# Nanobody variants against a Dulcicalothrix desertica TPS domain protein

A phenylalanine on a β-strand, flanked by serines, marks this site on the filamentous haemagglutinin FhaB/tRNA nuclease CdiA-like TPS domain-containing protein of Dulcicalothrix desertica. Every structure and outcome here comes from computer prediction, with nothing measured at the bench.

Target, possibly a single domain of the protein: MIINGVLSDKIEGGAQSGNNLFHSFSEFNINTGRGVYFTNPTDVTNIFTRVTGANLSNINGILGVEGNANLFLMNPNGIIFGYGWRRNYNDNNWKR

Starting nanobody: EVQLVESGGGLVQAGGSLRLSCVASGITISDDEMAWYRQPPGNERDWVATIISGIKDHADSVKGRFTVSRDNAKNTLYLQMNSLEPEDTATYYCWDRDRKIWGQGTLVTVSS

Backbone model:
């Protein structure tokens, strides 16, 4: 999928509770030259994403939200923001 | 012709390991959303794991034991299954979501 001229993956679904949307992934990485965008269901103001696996996250591309929700990406094993990463969402609580 | 062909199933004792393969032909799967599903005898097809680019997710029942991966040079999707339990007995299917193609399945039987 192409979003804003970048080959991108769209993250849909999740478990909604009130204004909060919850996602979990075993691994979460974004390669250079790619984007990942979370969909923003109506009434969601916060998107909480937790990485449950044993590997750190390498964020070398665009991390965004299709909407105005805050995005919280949590990986207890660490998050590395590399060359080429860009943000396209509100900047709250990037990591643990 | 476009197809997905699973292999690597068989009979294994509880606690054992298997690696399933899903070889794609007629298409290139490197950028596709790929998944493993399983159908236990007499039950519905259940989601096991998904991989898309650098993102992987696994069903809670298999987290820590199963790992989905992909080898783009071999055009092959894998499922590494460790610490197998009798409840993992099922036919395992490969799914390409972008192209909406199922494989024919490979049977895994885990004995006590």
């Amino acid at each position: 999928m192409i979003i804003n001229g970048v080959l991108s993956d769209k993250i849909e679904g999740g478990a909604q509770s009130g204004n909060n949307l919850f996602h979990s992934f075993s691994e979460f990485n974004i390669n250079t030259g790619r984007g990942v965008y979370f969909t923003n269901p109506t009434d969601v103001t916060n998107i909480f994403t937790r990485v449950t696996g044993a590997n750190l996250s390498n964020i070398n591309g665009i991390l965004g939200v299709e909407g105005n929700a805050n995005l919280f990406l949590m990986n207890p094993n660490g998050i590395i923001f590399g060359y080429g990463w860009r943000r396209n969402y509100n900047d709250n609580n990037w990591k643990r | 012709e476009v197809q997905l062909v699973e292999s690597g199933g068989g009979l294994v004792q509880a606690g054992g390991s298997l690696r399933l393969s899903c070889v794609a032909s007629g298409i290139t799967i490197s950028d596709d959303e790929m998944a493993w599903y399983r159908q236990p005898p007499g039950n519905e097809r259940d989601w096991v794991a998904t991989i898309i680019s650098g993102i992987k997710d696994h069903a809670d029942s298999v987290k820590g034991r199963f790992t989905v991966s992909r080898d783009n040079a071999k055009n092959t999707l894998y499922l590494q299954m460790n610490s197998l339990e009798p409840e993992d007995t099922a036919t395992y299917y490969c799914w390409d979501r972008d192209r909406k193609i199922w494989g024919q399945g490979t049977l895994v039987t885990v004995s006590s």

Numbering is sequential along each chain, not by an antibody scheme. The nanobody binds in the model mainly through CDR2, whose Gly54 and Lys56 pair backbone to backbone with the target strand that holds this phenylalanine, Phe25. Mutations are always in the nanobody, and each variant is compared with the parent sequence, the best design so far.

## 1. S53P and R97K

Ser53 in CDR2 hydrogen-bonds to target Arg34, while Arg97 in CDR3 only grazes target Glu12. Computed binding goes up, and both mutations enter the parent sequence.

Pro53 packs against Arg34, Lys97 remains marginal, and nanobody His58 loses a backbone hydrogen bond to target Ser26. Proline may stiffen the loop usefully, though this pair cannot apportion the credit.

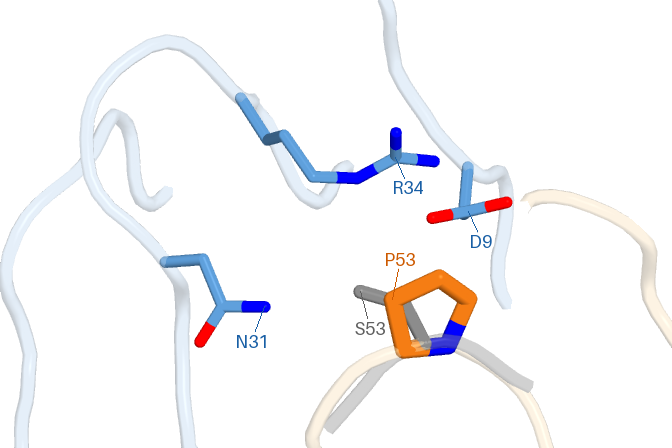
S53P near target Asp9, Asn31 and Arg34, with the old side chain gray, the new one orange and target residues blue. Only one of the repeated predictions is pictured each time, with dashes for its possible hydrogen bonds; the discussion ignores those that don't recur across predictions.

## 2. P53A

Pro53 rests against target Arg34. With alanine, computed binding falls sharply.

The variant has no reliable pose. The proline ring evidently matters, perhaps for both packing and backbone restraint.

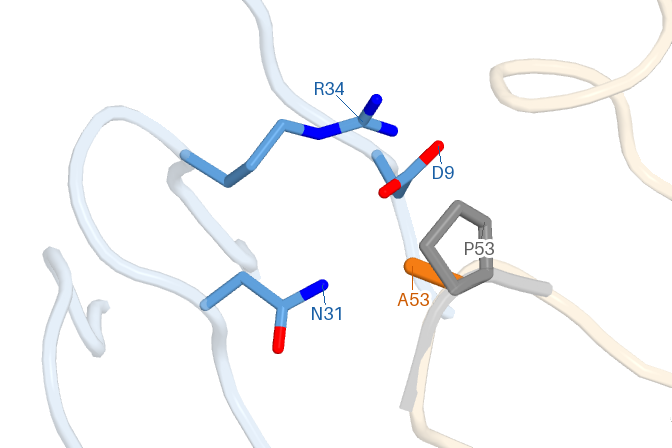
P53A with target Asp9, Asn31 and Arg34.

## 3. I52L and I55V

In CDR2, Ile52 lies against target Asp9, and Ile55 against target Phe25, Phe28 and Val36. Together these mutations lower computed binding.

Leu52 still touches Asp9, but Val55 no longer reaches Val36. Poorer hydrophobic filling may outweigh a new salt bridge from Lys97 to target Glu12, although leucine could share the blame.

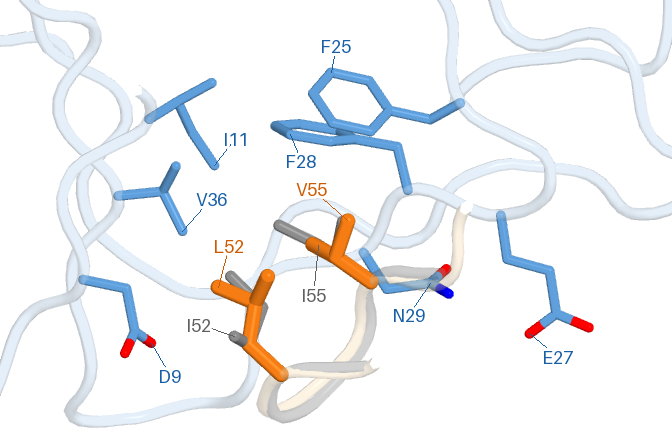
I52L and I55V among target Asp9, Phe25, Phe28 and Val36.

## 4. D57Y

Asp57 in CDR2 sits against target Phe25. Tyrosine raises computed binding and is carried forward.

Tyr57 also packs on Phe25, and an aromatic ring probably suits that nonpolar face better than a carboxylate. Elsewhere, Lys97 forms a salt bridge with target Glu12, Asp31 loses its bridge to target Arg34, and His58 loses a hydrogen bond to target Ser26. Nanobody Glu33 also comes near the like-charged target Asp9.

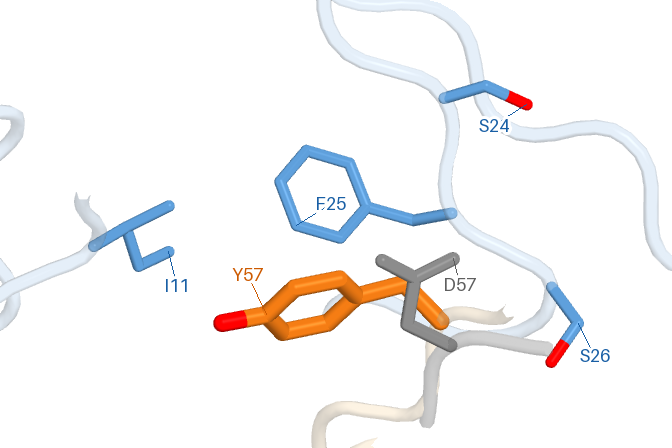
D57Y beside target Ile11, Ser24, Phe25 and Ser26.

## 5. I55A and K97S

Ile55 contacts target Phe25, Phe28 and Val36, and Lys97 pairs with target Glu12. Computed binding goes down steeply.

No dependable pose emerges. The mutations strip away hydrophobic bulk and a charge together, so either loss could be responsible.

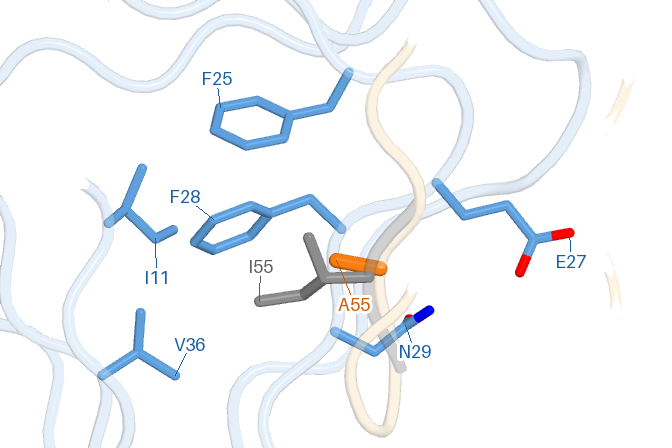
I55A, with the variant laid onto the earlier design's pose, near target Phe25, Phe28 and Val36.

## 6. G54S

Gly54 in CDR2 hydrogen-bonds through its backbone to target Asn29. Serine brings a large drop in computed binding.

The model cannot place this variant with confidence. The loop may rely on a backbone shape that glycine adopts most easily.

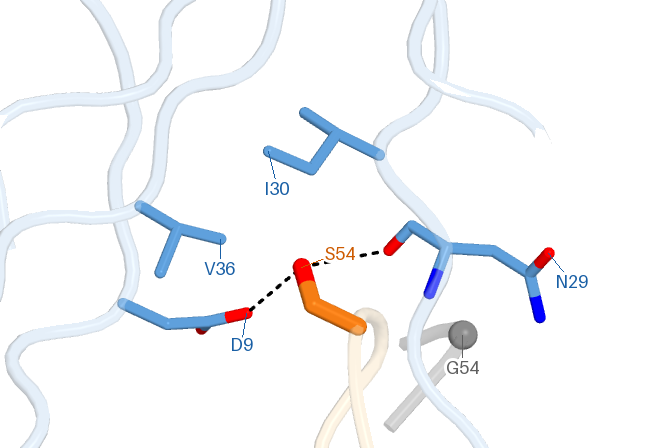
G54S near target Asp9, Asn29, Ile30 and Val36.

## 7. I52M and G54Y

Ile52 touches target Asp9, and Gly54 bonds to target Asn29. Computed binding goes down.

Met52 reaches target Ile11 as well as Asp9. Tyr54 keeps the backbone bonds, packs on target Asn29, Asn31 and Arg34, and hydrogen-bonds to Asn31. These added contacts do not explain the decline, but they show that a large side chain can fit at 54 and may partly offset the cost of losing glycine.

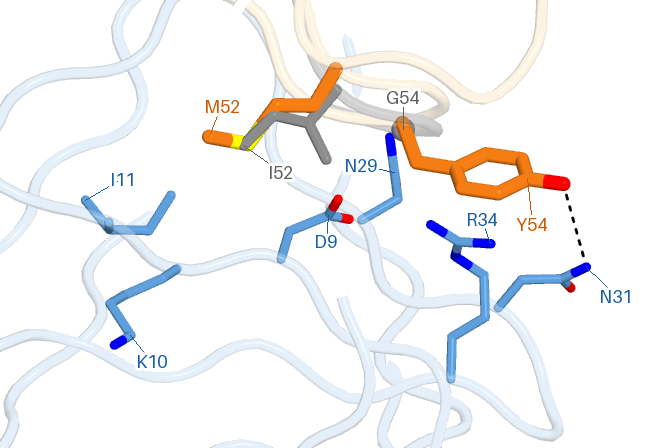
I52M and G54Y with target Asp9, Ile11, Asn29, Asn31 and Arg34.

## 8. Y57L

Tyr57 packs against target Phe25. Leucine takes computed binding down.

Leu57 keeps that contact, and the Asp31 salt bridge and His58 hydrogen bond both return. Since these do not compensate, the broad aromatic ring seems to offer more than hydrophobicity alone.

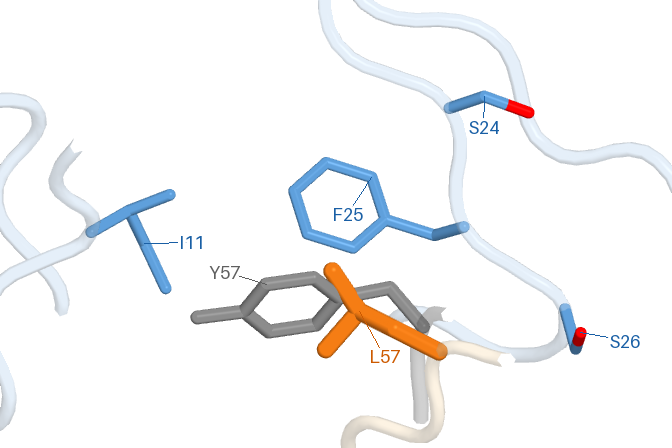
Y57L beside target Ile11, Ser24, Phe25 and Ser26.

## 9. I55M

Ile55 nestles among target Phe25, Phe28 and Val36. Computed binding is far lower with methionine.

Met55 touches the same residues, so the contacts alone give no explanation. This patch may prefer the branched, less flexible shape of isoleucine.

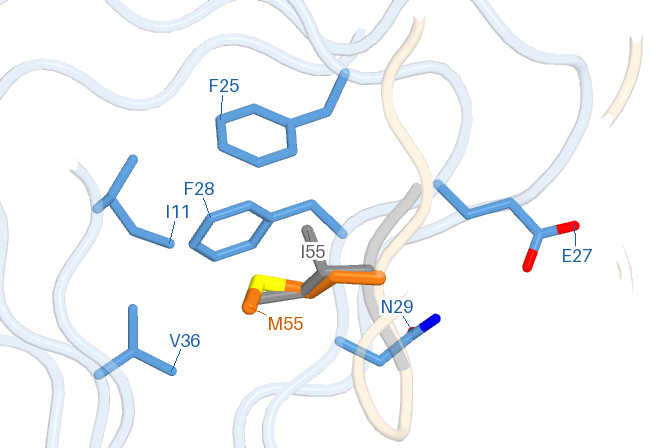
I55M among target Phe25, Phe28 and Val36.

## 10. E33D and K56Y

Glu33 in CDR1 lies near target Asp9. Lys56 in CDR2 makes backbone hydrogen bonds with target Ser26 and Glu27, plus a salt bridge to Glu27. The pair sends computed binding sharply down.

The pose becomes uncertain. Tyrosine cannot supply the positive charge that complements Glu27, a plausible cause, but neither mutation is tested alone.

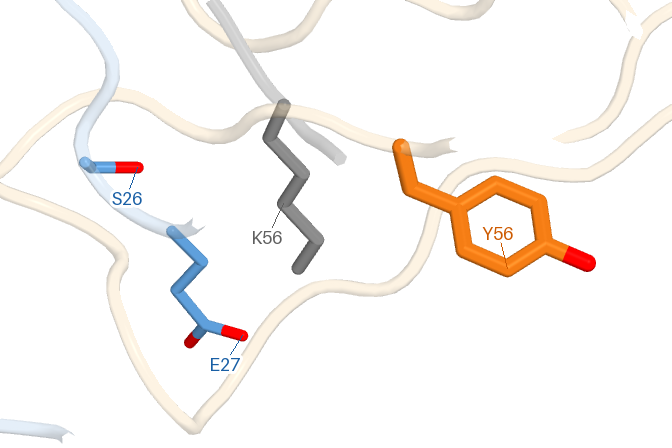
K56Y next to target Ser26 and Glu27.

## 11. G54I

Gly54 pairs with the backbone of target Asn29. On switching to isoleucine, computed binding plunges.

No convincing pose remains. Branching close to the backbone restricts its angles, which may disturb the pairing.

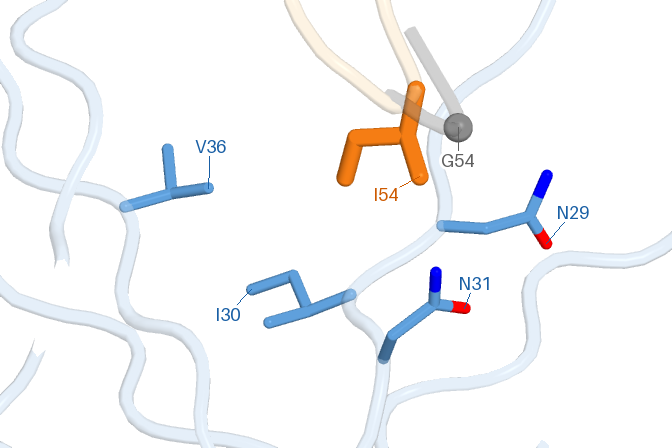
G54I near target Asn29, Ile30, Asn31 and Val36.

## 12. G54D and Y57H

Gly54 bonds to target Asn29, and Tyr57 covers target Phe25. Computed binding drops a long way.

The complex is no longer modelled reliably. Losing glycine could suffice, though the smaller, more polar ring at 57 may contribute.

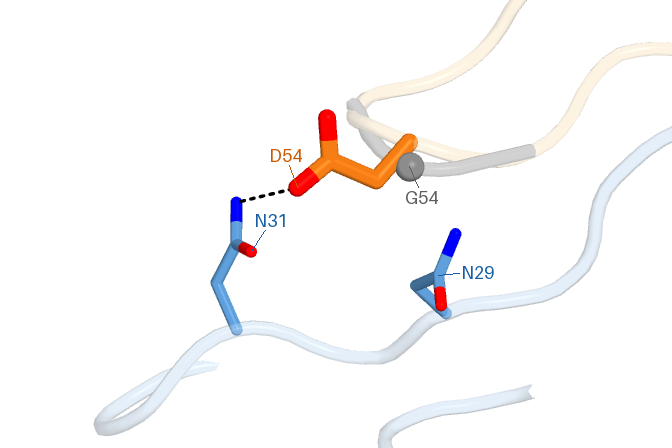
G54D with target Asn29 and Asn31.

## 13. I52H

Ile52 presents a nonpolar side chain to target Asp9. Computed binding goes up markedly, and His52 joins the parent sequence.

Histidine hydrogen-bonds to Asp9 and packs on both it and target Ile11, while nanobody Glu33 no longer sits close to Asp9. Met52 also reaches Ile11 and relieves that charge pairing, so the hydrogen bond is the likeliest distinction, although methionine is seen only alongside G54Y.

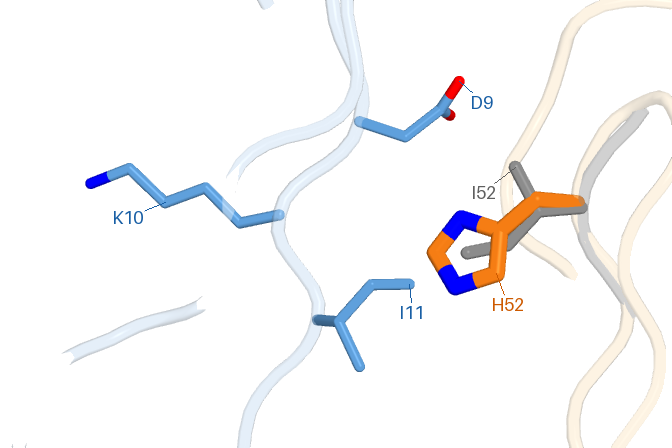
I52H beside target Asp9, Lys10 and Ile11.

## 14. G54T and K56T

Gly54 bonds to target Asn29, while Lys56 engages target Ser26 and Glu27. With threonine at both, computed binding falls heavily.

There is no trustworthy pose. Glycine's flexibility and lysine's charge disappear together, and their effects cannot be separated.

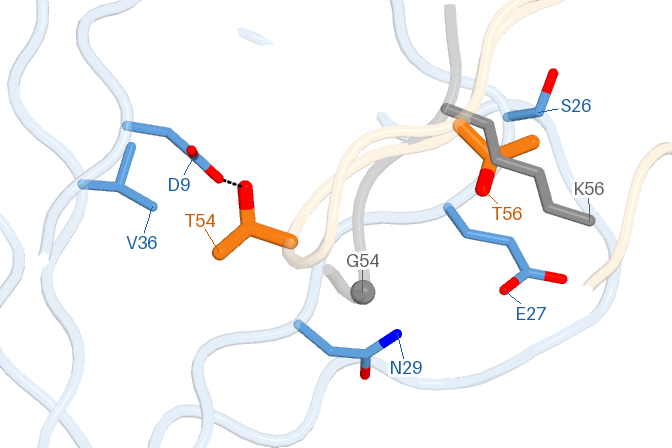
G54T and K56T with target Ser26, Glu27 and Asn29.

## 15. D31Q

Asp31 in CDR1 now only brushes target Arg34. Computed binding holds about level, and the parent sequence keeps aspartate.

Gln31 forms hydrogen bonds with Arg34, including a backbone one. Such bonds at the interface's edge may gain little over bonds to water.

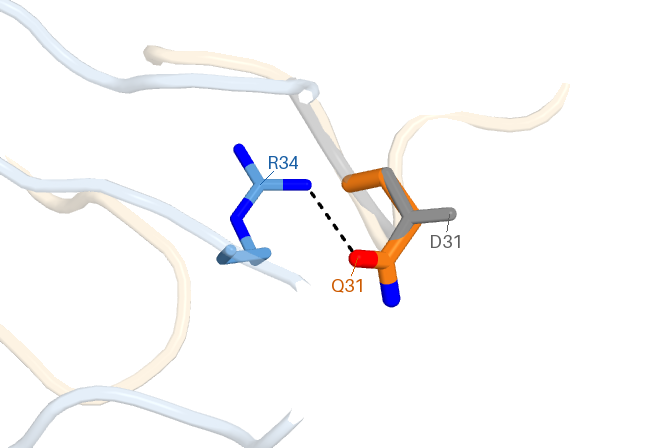
D31Q next to target Arg34.

## 16. G54S

Gly54 still bonds to target Asn29, now in a loop carrying His52. Serine cuts computed binding severely.

This time a pose is obtained. Ser54 keeps the backbone pairing with Asn29 and hydrogen-bonds to target Asp9, but His52 loses its own bond to Asp9 and Ile55 loses target Val36. Serine appears to unsettle its neighbours, consistent with a loop shape that favors glycine.

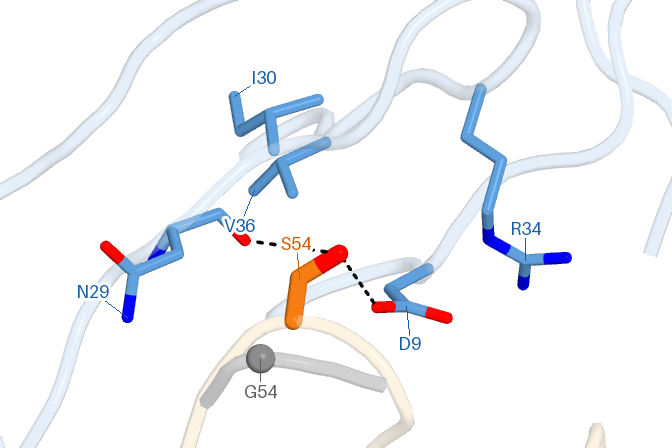
G54S near target Asp9, Asn29, Arg34 and Val36.

## What the predictions favor

The best design is variant 13, carrying I52H, S53P, D57Y and R97K. Its predicted binding is far above that of the starting nanobody, and its interface is modelled with confidence.

Final nanobody: EVQLVESGGGLVQAGGSLRLSCVASGITISDDEMAWYRQPPGNERDWVATIHPGIKYHADSVKGRFTVSRDNAKNTLYLQMNSLEPEDTATYYCWDKDRKIWGQGTLVTVSS

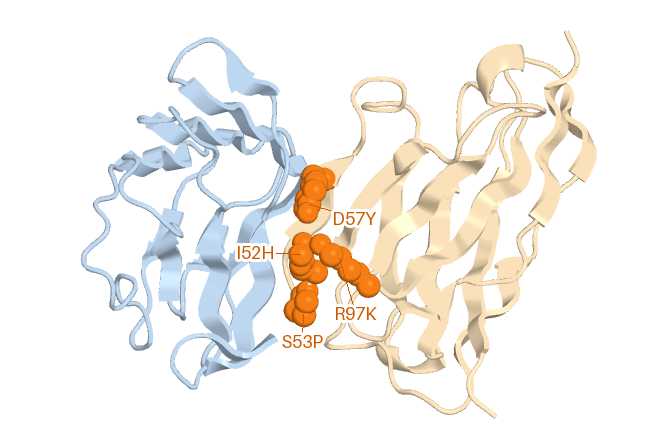
The whole final complex, with the target pale blue, the nanobody pale orange and side chains that differ from the start as orange spheres.

CDR2 positions 52 to 57 carry the interface. The predictions favor histidine at 52 to hydrogen-bond with target Asp9, proline at 53 against target Arg34, and glycine at 54 for backbone pairing with target Asn29. They favor isoleucine at 55, among target Ile11, Phe25, Phe28 and Val36, and aromatic tyrosine at 57 on Phe25. Lysines at 56 and 97 complement target Glu27 and Glu12, though neither is tested in isolation.

The changes to avoid are replacing Gly54, trimming Pro53, making position 55 smaller or more flexible, and putting an acidic or aliphatic side chain at 57. Extra contacts are not enough in these models when they come at the expense of the loop's fit to the target strand.